Target, an Hpt domain-containing protein from a Calditrichota bacterium: MGEVLNREELMARVDNDLELLGELIELYREDAPELLEQVRKAIEEHHGPNLKHYAHTLKGAVGNFCAQRAYELAYKLEKAGAENDFSTAAQDYQALVEELQRVEQALDGLASECAAGSSV
Starting binder, a minibinder of 90 residues: QVLEALAKMFEKALEEYEKDGAIESLFELFREIRKILKENGLEEFYSDLMQVFIEMMKAVKRLKKKGKKHKIKSSLKELFKKFLKKIKKQ

Hpt domains are best known for relaying phosphate groups in bacterial signalling. The site on this one is mostly helical, with a greasy strip formed by the target's Leu20, Leu24 and Leu27. Acidic residues flank it: Asp15 and Asp17 near one end, Glu19, Glu23, Glu26, Glu30 and Asp31 along the helices. The target's His53, Thr57, Gly60 and Asn64 complete the surface.

The starting binder meets this site with helices 2 and 3 and the loop between them. Its Phe53, Ile54 and Met57 lie against the target's Leu20, and its Met50 against Leu24. Its Arg31, Arg34 and Lys61 form salt bridges with target acids. No experiment stands behind what follows: the structures and the outcomes are all computed. This starting binder is the current lead.

Q: What happens with E43T and E44Y in the loop, plus Y46R at the start of helix 3?

A: The variant is predicted to be neutral, and the current lead stays. Binder Glu43 rests on the target's Thr57; Thr43 only grazes it and His53. Tyr44 keeps Glu44's contact with His53 and adds His56. Arg46 gives up Tyr46's contact with Thr57 but forms a salt bridge with Asp31. Perhaps that charge pairing offsets the thinner contact at 43.

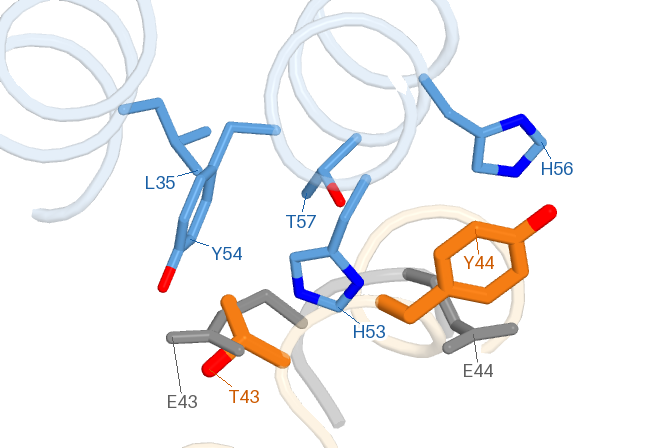
Close-up of E43T and E44Y near the target's His53, His56 and Thr57, with old side chains gray, new ones orange and target residues blue. The close-ups each come from a single predicted structure, whose polar contacts are dashed; the text goes by what most predictions agree on, which may be fewer bonds.

Q: On helix 3, M57L swaps one greasy side chain for another, and K61D turns a base into an acid. What is the predicted effect?

A: Strongly negative; the current lead stays. In it, Met57 covers the target's Leu20 and Lys61 forms a salt bridge with Asp17. The variant's complex is not modelled with confidence, so its new contacts cannot be read. A likely reason is that Asp61 would set negative charge against negative charge, though the two edits are not separated.

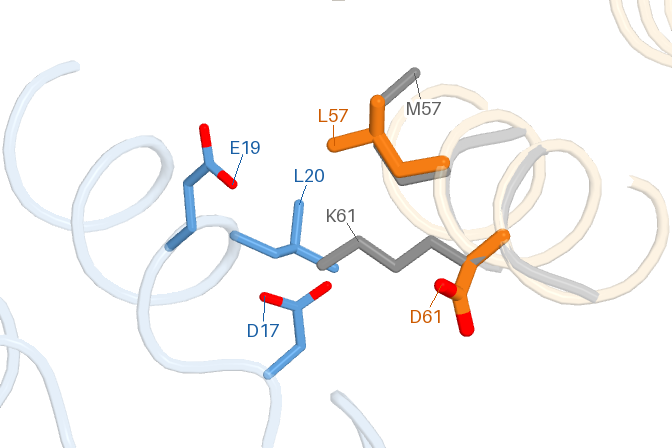
Close-up of M57L and K61D, the variant laid onto the earlier design's pose, with the target's Asp17, Glu19 and Leu20.

Q: Now F27Y on helix 2 and F53M on helix 3. Does either aromatic ring need to stay as it is?

A: This variant scores above the current lead and replaces it, so Tyr27 and Met53 are carried forward. Phe27 touches the target's Glu19 and Glu23; Tyr27 keeps only Glu23. Phe53 reaches Leu20 alone, while Met53 reaches Leu20, Leu24 and Leu27, greasy against greasy, which may be what helps. Binder Arg62 also gains a salt bridge with Asp15, and Phe30 loses Leu27. The pair was tried together, so the credit is shared.

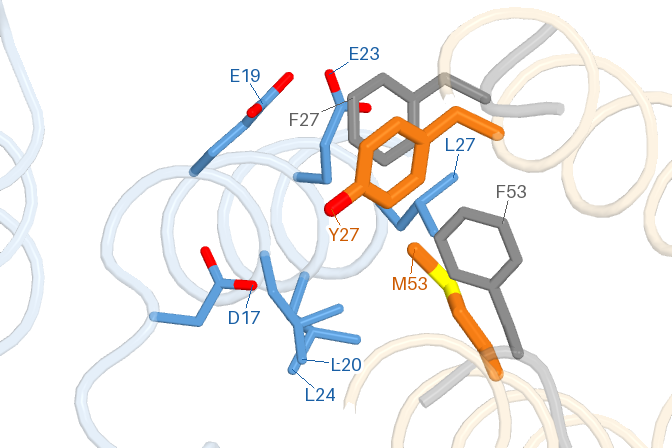
Close-up of F27Y and F53M with the target's Glu19, Leu20, Glu23, Leu24 and Leu27.

Q: What of M50K and R62Q, both on helix 3, one adding a charge and the other removing one?

A: The predicted effect is strongly negative, and the current lead stays. Its Met50 sits against the target's Leu24 and Asn64, and its Arg62 pairs with Asp15. The variant gives no trustworthy pose to compare. Lysine is a poor match for a leucine, and glutamine cannot replace arginine's charge; either could contribute.

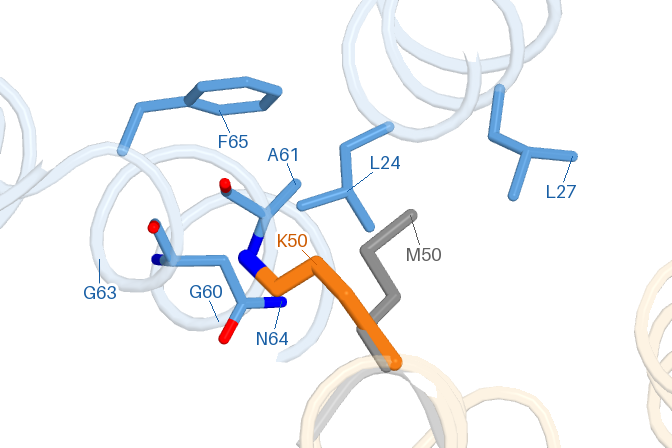
Close-up of M50K, the variant laid onto the earlier design's pose, with the target's Leu24, Gly60, Ala61 and Asn64.

Q: Consider R34W on helix 2 with M50W and I54Q on helix 3. Can two large rings and an amide serve here?

A: The variant scores far below the current lead, which stays. There, Arg34 forms salt bridges with the target's Glu30 and Asp31 and lies along Leu27; Met50 meets Leu24 and Asn64; Ile54 nestles among Arg13, Leu20 and Leu24. The new arrangement is too uncertain to describe. R34W does remove a positive charge facing two acids, a plausible cost, but three edits share the result.

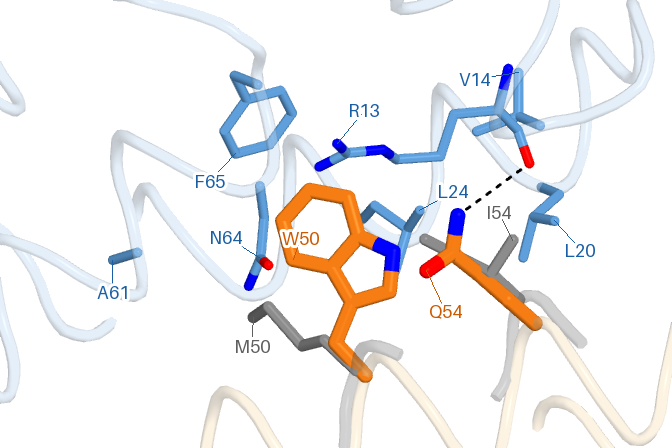
Close-up of M50W and I54Q with the target's Arg13, Leu20, Leu24 and Asn64.

Q: Y27E on helix 2 brings in an acid, and E44R in the loop brings in a base. How do they fare together?

A: They are predicted to be strongly deleterious, and the current lead stays. Tyr27 touches the target's Glu23, whereas Glu27 makes no lasting contact, perhaps because like charges repel. Arg44 does settle on His53, where Glu44 merely brushed His56 and Thr57. Elsewhere, binder Met53 loses Leu20.

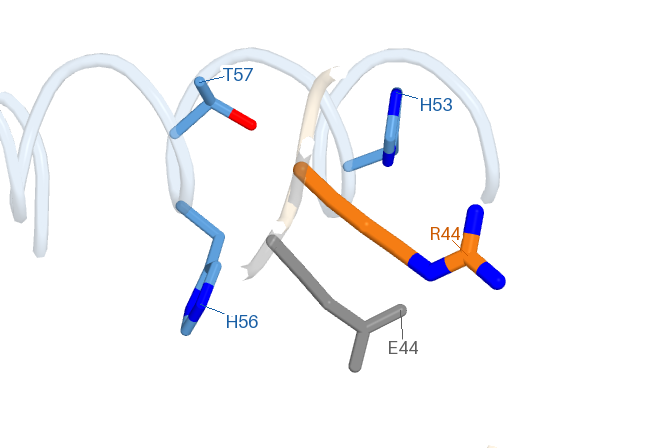
Close-up of E44R with the target's His53, His56 and Thr57.

Q: M53I, I54Q and K58P all fall on helix 3. What does the model make of them?

A: The predicted effect is strongly negative; the current lead stays. Met53 spans the target's Leu20, Leu24 and Leu27, but Ile53 keeps only Leu24. Gln54 also keeps Leu24 and gains a hydrogen bond to the backbone of Asn64, while losing Arg13 and Leu20. Pro58 touches Asp15 and Leu20 but drops Lys58's hydrogen bond to the backbone of Arg13. The shrunken greasy contact may matter most, though no edit is isolated.

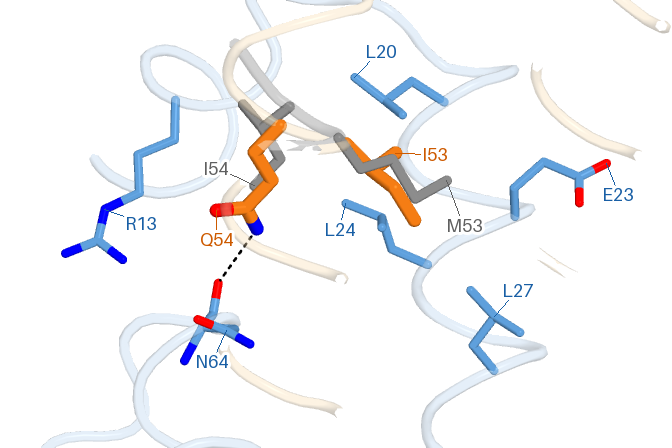
Close-up of M53I and I54Q with the target's Arg13, Leu20, Leu24, Leu27 and Asn64.

Q: R34K on helix 2 keeps its charge, while S47L and M57A on helix 3 change size. Is the surface indifferent?

A: No: the variant is predicted to be deleterious, and the current lead stays. Yet the contacts barely shift. Lys34 holds the salt bridges with the target's Glu30 and Asp31, Leu47 still meets Gly60 as Ser47 did, and Ala57 still meets Leu20 as Met57 did. Alanine's smaller surface might weaken that last contact, but the contacts alone do not settle the matter.

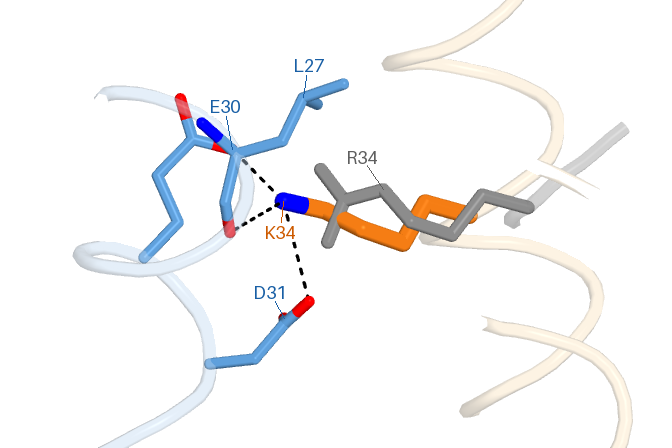
Close-up of R34K with the target's Leu27, Glu30 and Asp31.

Q: I54Q returns, this time with K61R, which keeps the positive charge. Both are on helix 3. What is predicted?

A: The variant scores far below the current lead, which stays. Ile54 contacts the target's Arg13, Leu20 and Leu24; Lys61 only skims Asp15 and Asp17. No reliable pose emerges for the variant. Since charge is kept at 61, the polar glutamine facing leucines is the likelier problem, though this remains an inference.

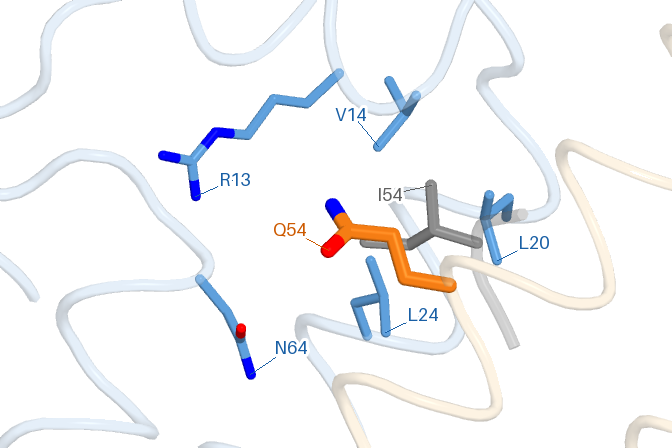
Close-up of I54Q with the target's Arg13, Leu20, Leu24 and Asn64.

Q: Next, Y27H on helix 2, with I54L and R62D on helix 3. Which way does the prediction go?

A: It is deleterious, and the current lead stays. His27 actually gains, touching the target's Glu19 and Glu23 and hydrogen bonding to Glu23. Leu54 trades Leu20 for Val14 while keeping Arg13 and Leu24. Asp62 loses Arg62's salt bridge with Asp15, as expected of an acid near an acid. Binder Arg34 also loses its salt bridge with Asp31, and Lys58 its contact with Asp15, while Tyr46 and Leu49 gain Leu27.

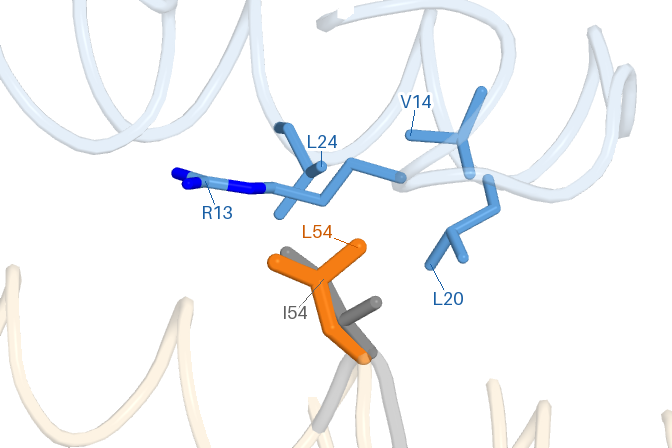
Close-up of I54L with the target's Arg13, Val14, Leu20 and Leu24.

Q: Y27R on helix 2 sets a base before acids, and E43P stiffens the loop. Is that a good trade?

A: The predicted effect is strongly negative, so the current lead stays. Arg27 forms salt bridges with the target's Glu19 and Glu23, more than Tyr27 had. Pro43 loses Glu43's faint touch on His53 and Thr57, Met53 loses Leu20, and Arg62 loses its bridge to Asp15. Those distant losses may outweigh the new bridges, but the contacts do not fully explain so large a drop.

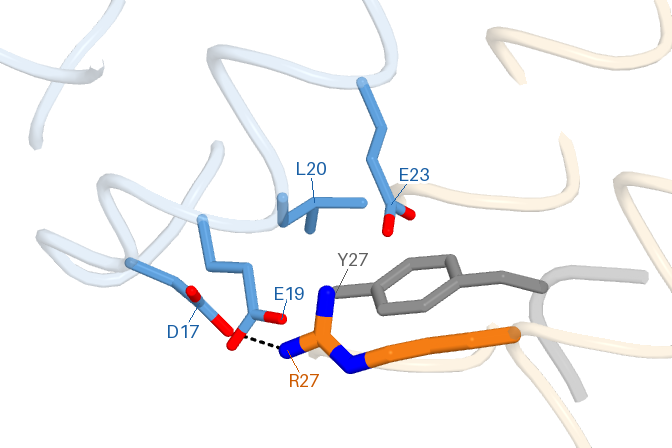
Close-up of Y27R with the target's Glu19, Leu20 and Glu23.

Q: What if both bases near the end of helix 3 go, through K61E and R62L?

A: The variant is predicted to be strongly deleterious, and the current lead stays. Lys61 lightly touches the target's Asp15 and Asp17, and Arg62 forms a salt bridge with Asp15. Neither Glu61 nor Leu62 holds on to the target. Removing positive charge beside two aspartates probably costs attraction, though the edits' shares are unknown.

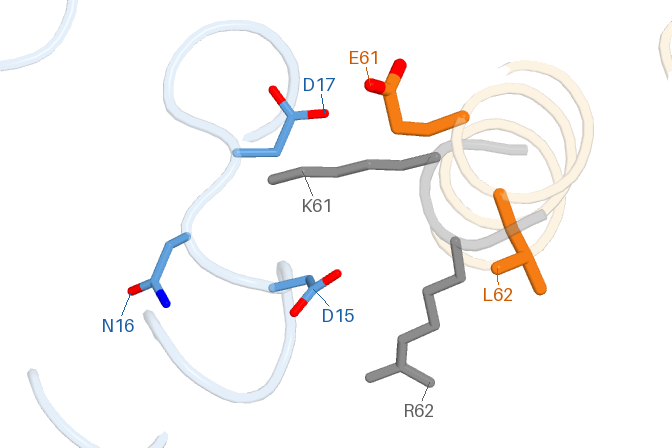
Close-up of K61E and R62L with the target's Asp15, Asn16 and Asp17.

Q: Try E43V in the loop and Y46P at the start of helix 3. Does the turn accept them?

A: The pair scores below the current lead, which stays. Val43 moves to the target's Tyr54, leaving Glu43's slight contacts with His53 and Thr57. Pro46 keeps Asp31 but loses Tyr46's contact with Thr57. Arg62 also loses its salt bridge with Asp15. Proline's smaller side chain may simply cover less, but the two edits stay entangled.

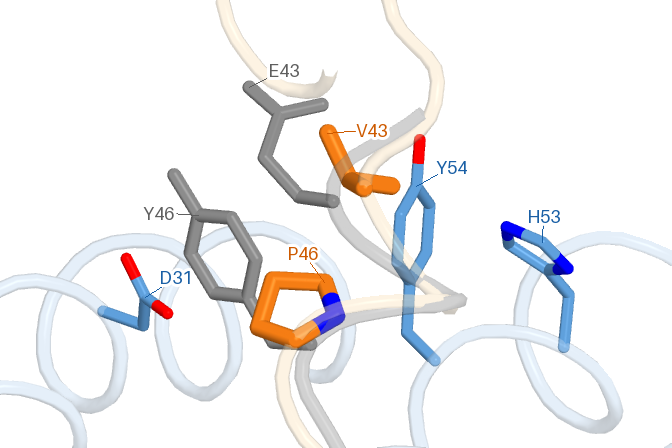
Close-up of E43V and Y46P, the old binder laid onto the new pose, with the target's Asp31, His53 and Tyr54.

Q: R34H and K38G alter helix 2, and I54F puts a ring on helix 3. What comes of the trio?

A: A strongly negative prediction; the current lead stays. Arg34 bridges to the target's Glu30 and Asp31, Lys38 to Glu34, and Ile54 meets Arg13, Leu20 and Leu24. The variant's pose is too doubtful to read. Glycine at 38 certainly removes a charge that had an acidic partner, which may hurt, but nothing here isolates it.

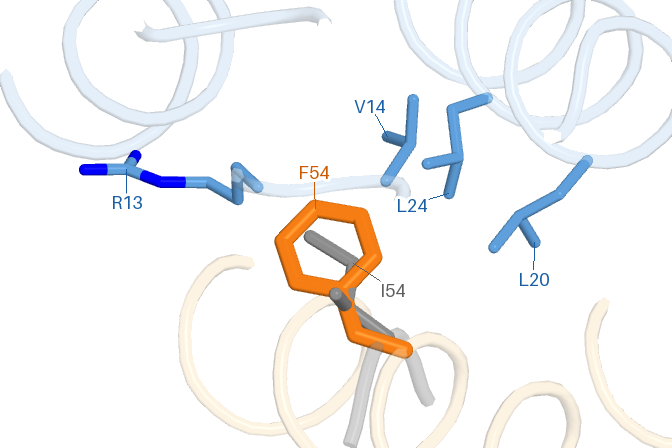
Close-up of I54F with the target's Arg13, Val14, Leu20 and Leu24.

Q: Y27V on helix 2 and I54Q on helix 3: one edit makes a position greasier, the other more polar. What follows?

A: The variant is predicted to be strongly deleterious, and the current lead stays. Tyr27 touches the target's Glu23, and Ile54 reaches Arg13, Leu20 and Leu24. Again the model commits to no pose. Glutamine's polarity suits those leucines poorly, which is a reasonable suspicion rather than a demonstrated cause.

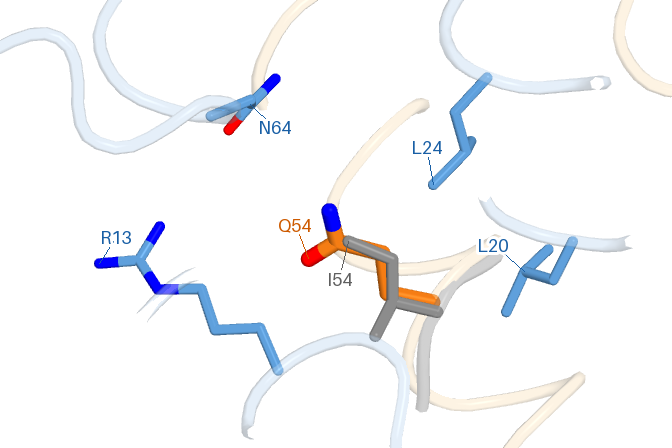
Close-up of I54Q with the target's Arg13, Leu20, Leu24 and Asn64.

Q: R34H on helix 2, E43M in the loop and Y46L on helix 3 come as a set. Can the binder give up Arg34's charge?

A: In this company, yes: the variant scores far above the current lead and replaces it, carrying His34, Met43 and Leu46 forward. His34 loses the salt bridges but touches the target's Leu27, Glu30 and Asp31 and hydrogen bonds to Asp31. Met43 and Leu46 both rest on Asp31. Lys38 now bridges to Asp31, Tyr27 hydrogen bonds to the backbone of Leu20, and Glu44 meets His53, while Met53 and Ile54 lose Leu20. The new charge pair at Asp31 may help; no single edit earns the credit.

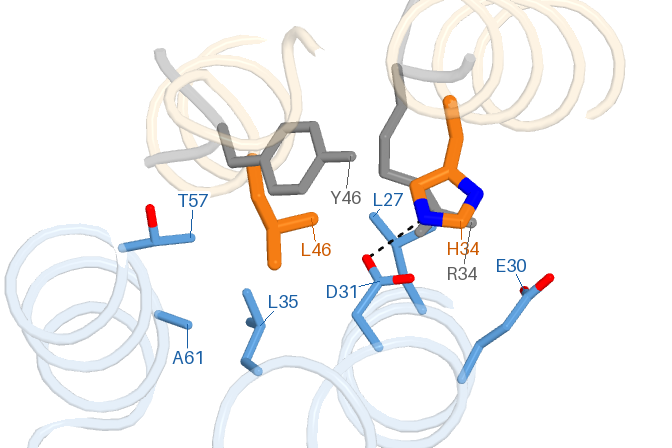
Close-up of R34H and Y46L with the target's Leu27, Glu30, Asp31 and Thr57.

Q: G41N in the loop, K58A on helix 3 and H70G on helix 4: which of these could matter?

A: Together they are predicted to be deleterious, and the current lead stays. Positions 41 and 70 touch nothing on the target before or after. Lys58 hydrogen bonds to the backbone of the target's Arg13 and touches Asp15; Ala58 does neither, a likely cost. Met43 also shifts from Asp31 to Glu34, while Met53 regains Leu20.

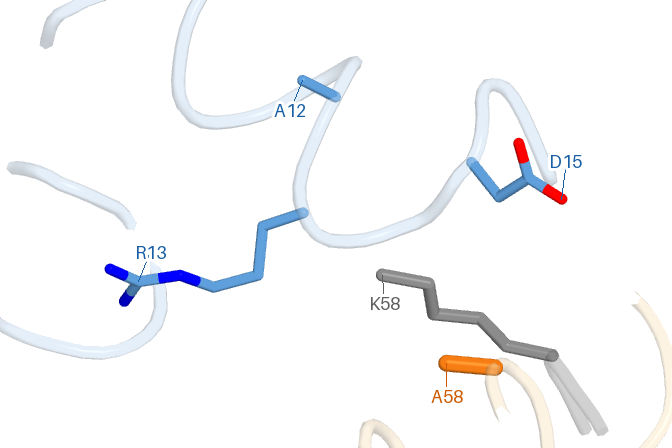
Close-up of K58A with the target's Ala12, Arg13 and Asp15.

Q: L14V on helix 1 and K68E in the loop before helix 4 are further afield. Do they register?

A: The predicted effect is neutral, and the current lead stays. Neither position contacts the target in either version, which probably explains why even a reversed charge at 68 changes little.

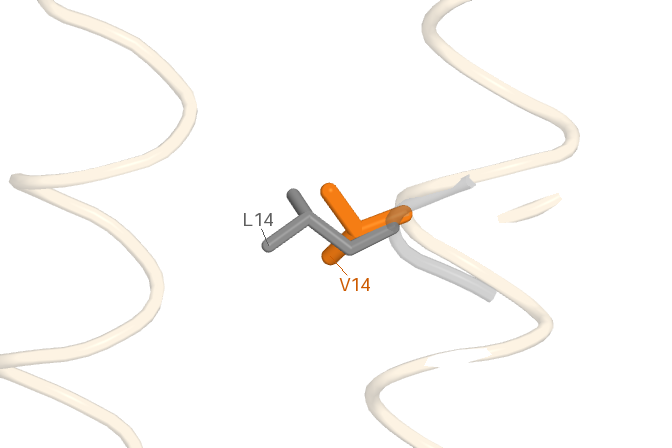
Close-up of L14V, where no target residue is close enough to be drawn.

Q: Y27Q and R31E on helix 2, with M43G in the loop: what does the model say?

A: The variant scores below the current lead, which stays. Tyr27 touches the target's Glu19, Leu20 and Glu23; Gln27 hydrogen bonds to both glutamates but loses Leu20. Glu31 forfeits Arg31's salt bridge with Glu23, as like charges would suggest. Gly43 swaps Met43's contact with Asp31 for a faint one with Thr57. Glu44's backbone gains a hydrogen bond to Thr57, and Ser47 loses one to Asn64. The blame cannot be divided.

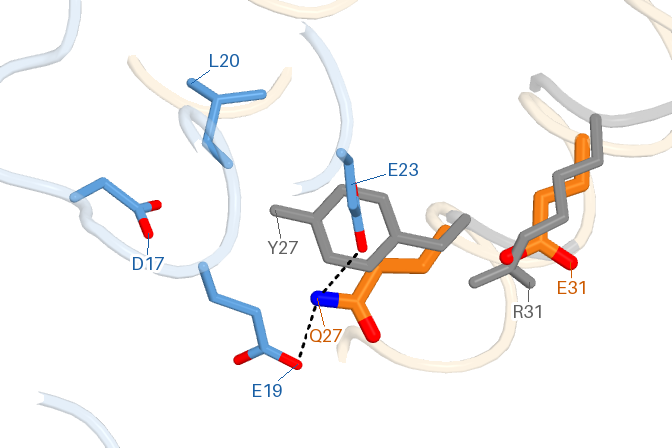
Close-up of Y27Q and R31E with the target's Glu19, Leu20 and Glu23.

The overall best is therefore the start plus F27Y, R34H, E43M, Y46L and F53M, predicted to be far better than the start: QVLEALAKMFEKALEEYEKDGAIESLYELFREIHKILKENGLMEFLSDLMQVMIEMMKAVKRLKKKGKKHKIKSSLKELFKKFLKKIKKQ

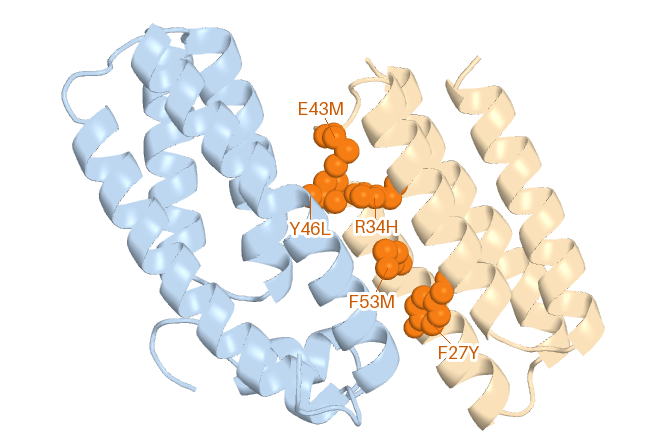
The whole final complex, target pale blue and binder pale orange, with the side chains that differ from the start as orange spheres.

What does this target want from a binder? The predictions favor a greasy ridge on helix 3: Met50, Met53, Ile54 and Met57 against the target's Leu20, Leu24 and Leu27. Every variant that changes 50, 54 or 57 scores below its lead. Glutamine at 54 does so each time, always in company; leucine and phenylalanine there fare no better, so greasiness alone may not suffice.

Around that ridge, the predictions favor positive charge facing the target's acids: Arg31 toward Glu23, Lys38 toward Asp31, and Lys58 and Lys61 near Asp15. Acids at 31 and 61 appear only in losing variants. Arg62 looks worth keeping too, although it has no listed contact in the final complex. Ser47 offers hydrogen bonds to Gly60 and Asn64.

Tyrosine is favored at 27; glutamate, histidine, arginine, valine and glutamine all sit in losing variants, even where they gain polar contacts. Near Asp31, the set of His34, Met43 and Leu46 is favored as a group. His34 also appears in a losing variant, so its value may depend on its neighbors.

The predictions advise against acids facing acids, polar side chains among the leucines, and proline at 43, 46 or 58, though each warning rests on combined edits. Positions away from the interface, such as 14 and 68, appear freer to vary.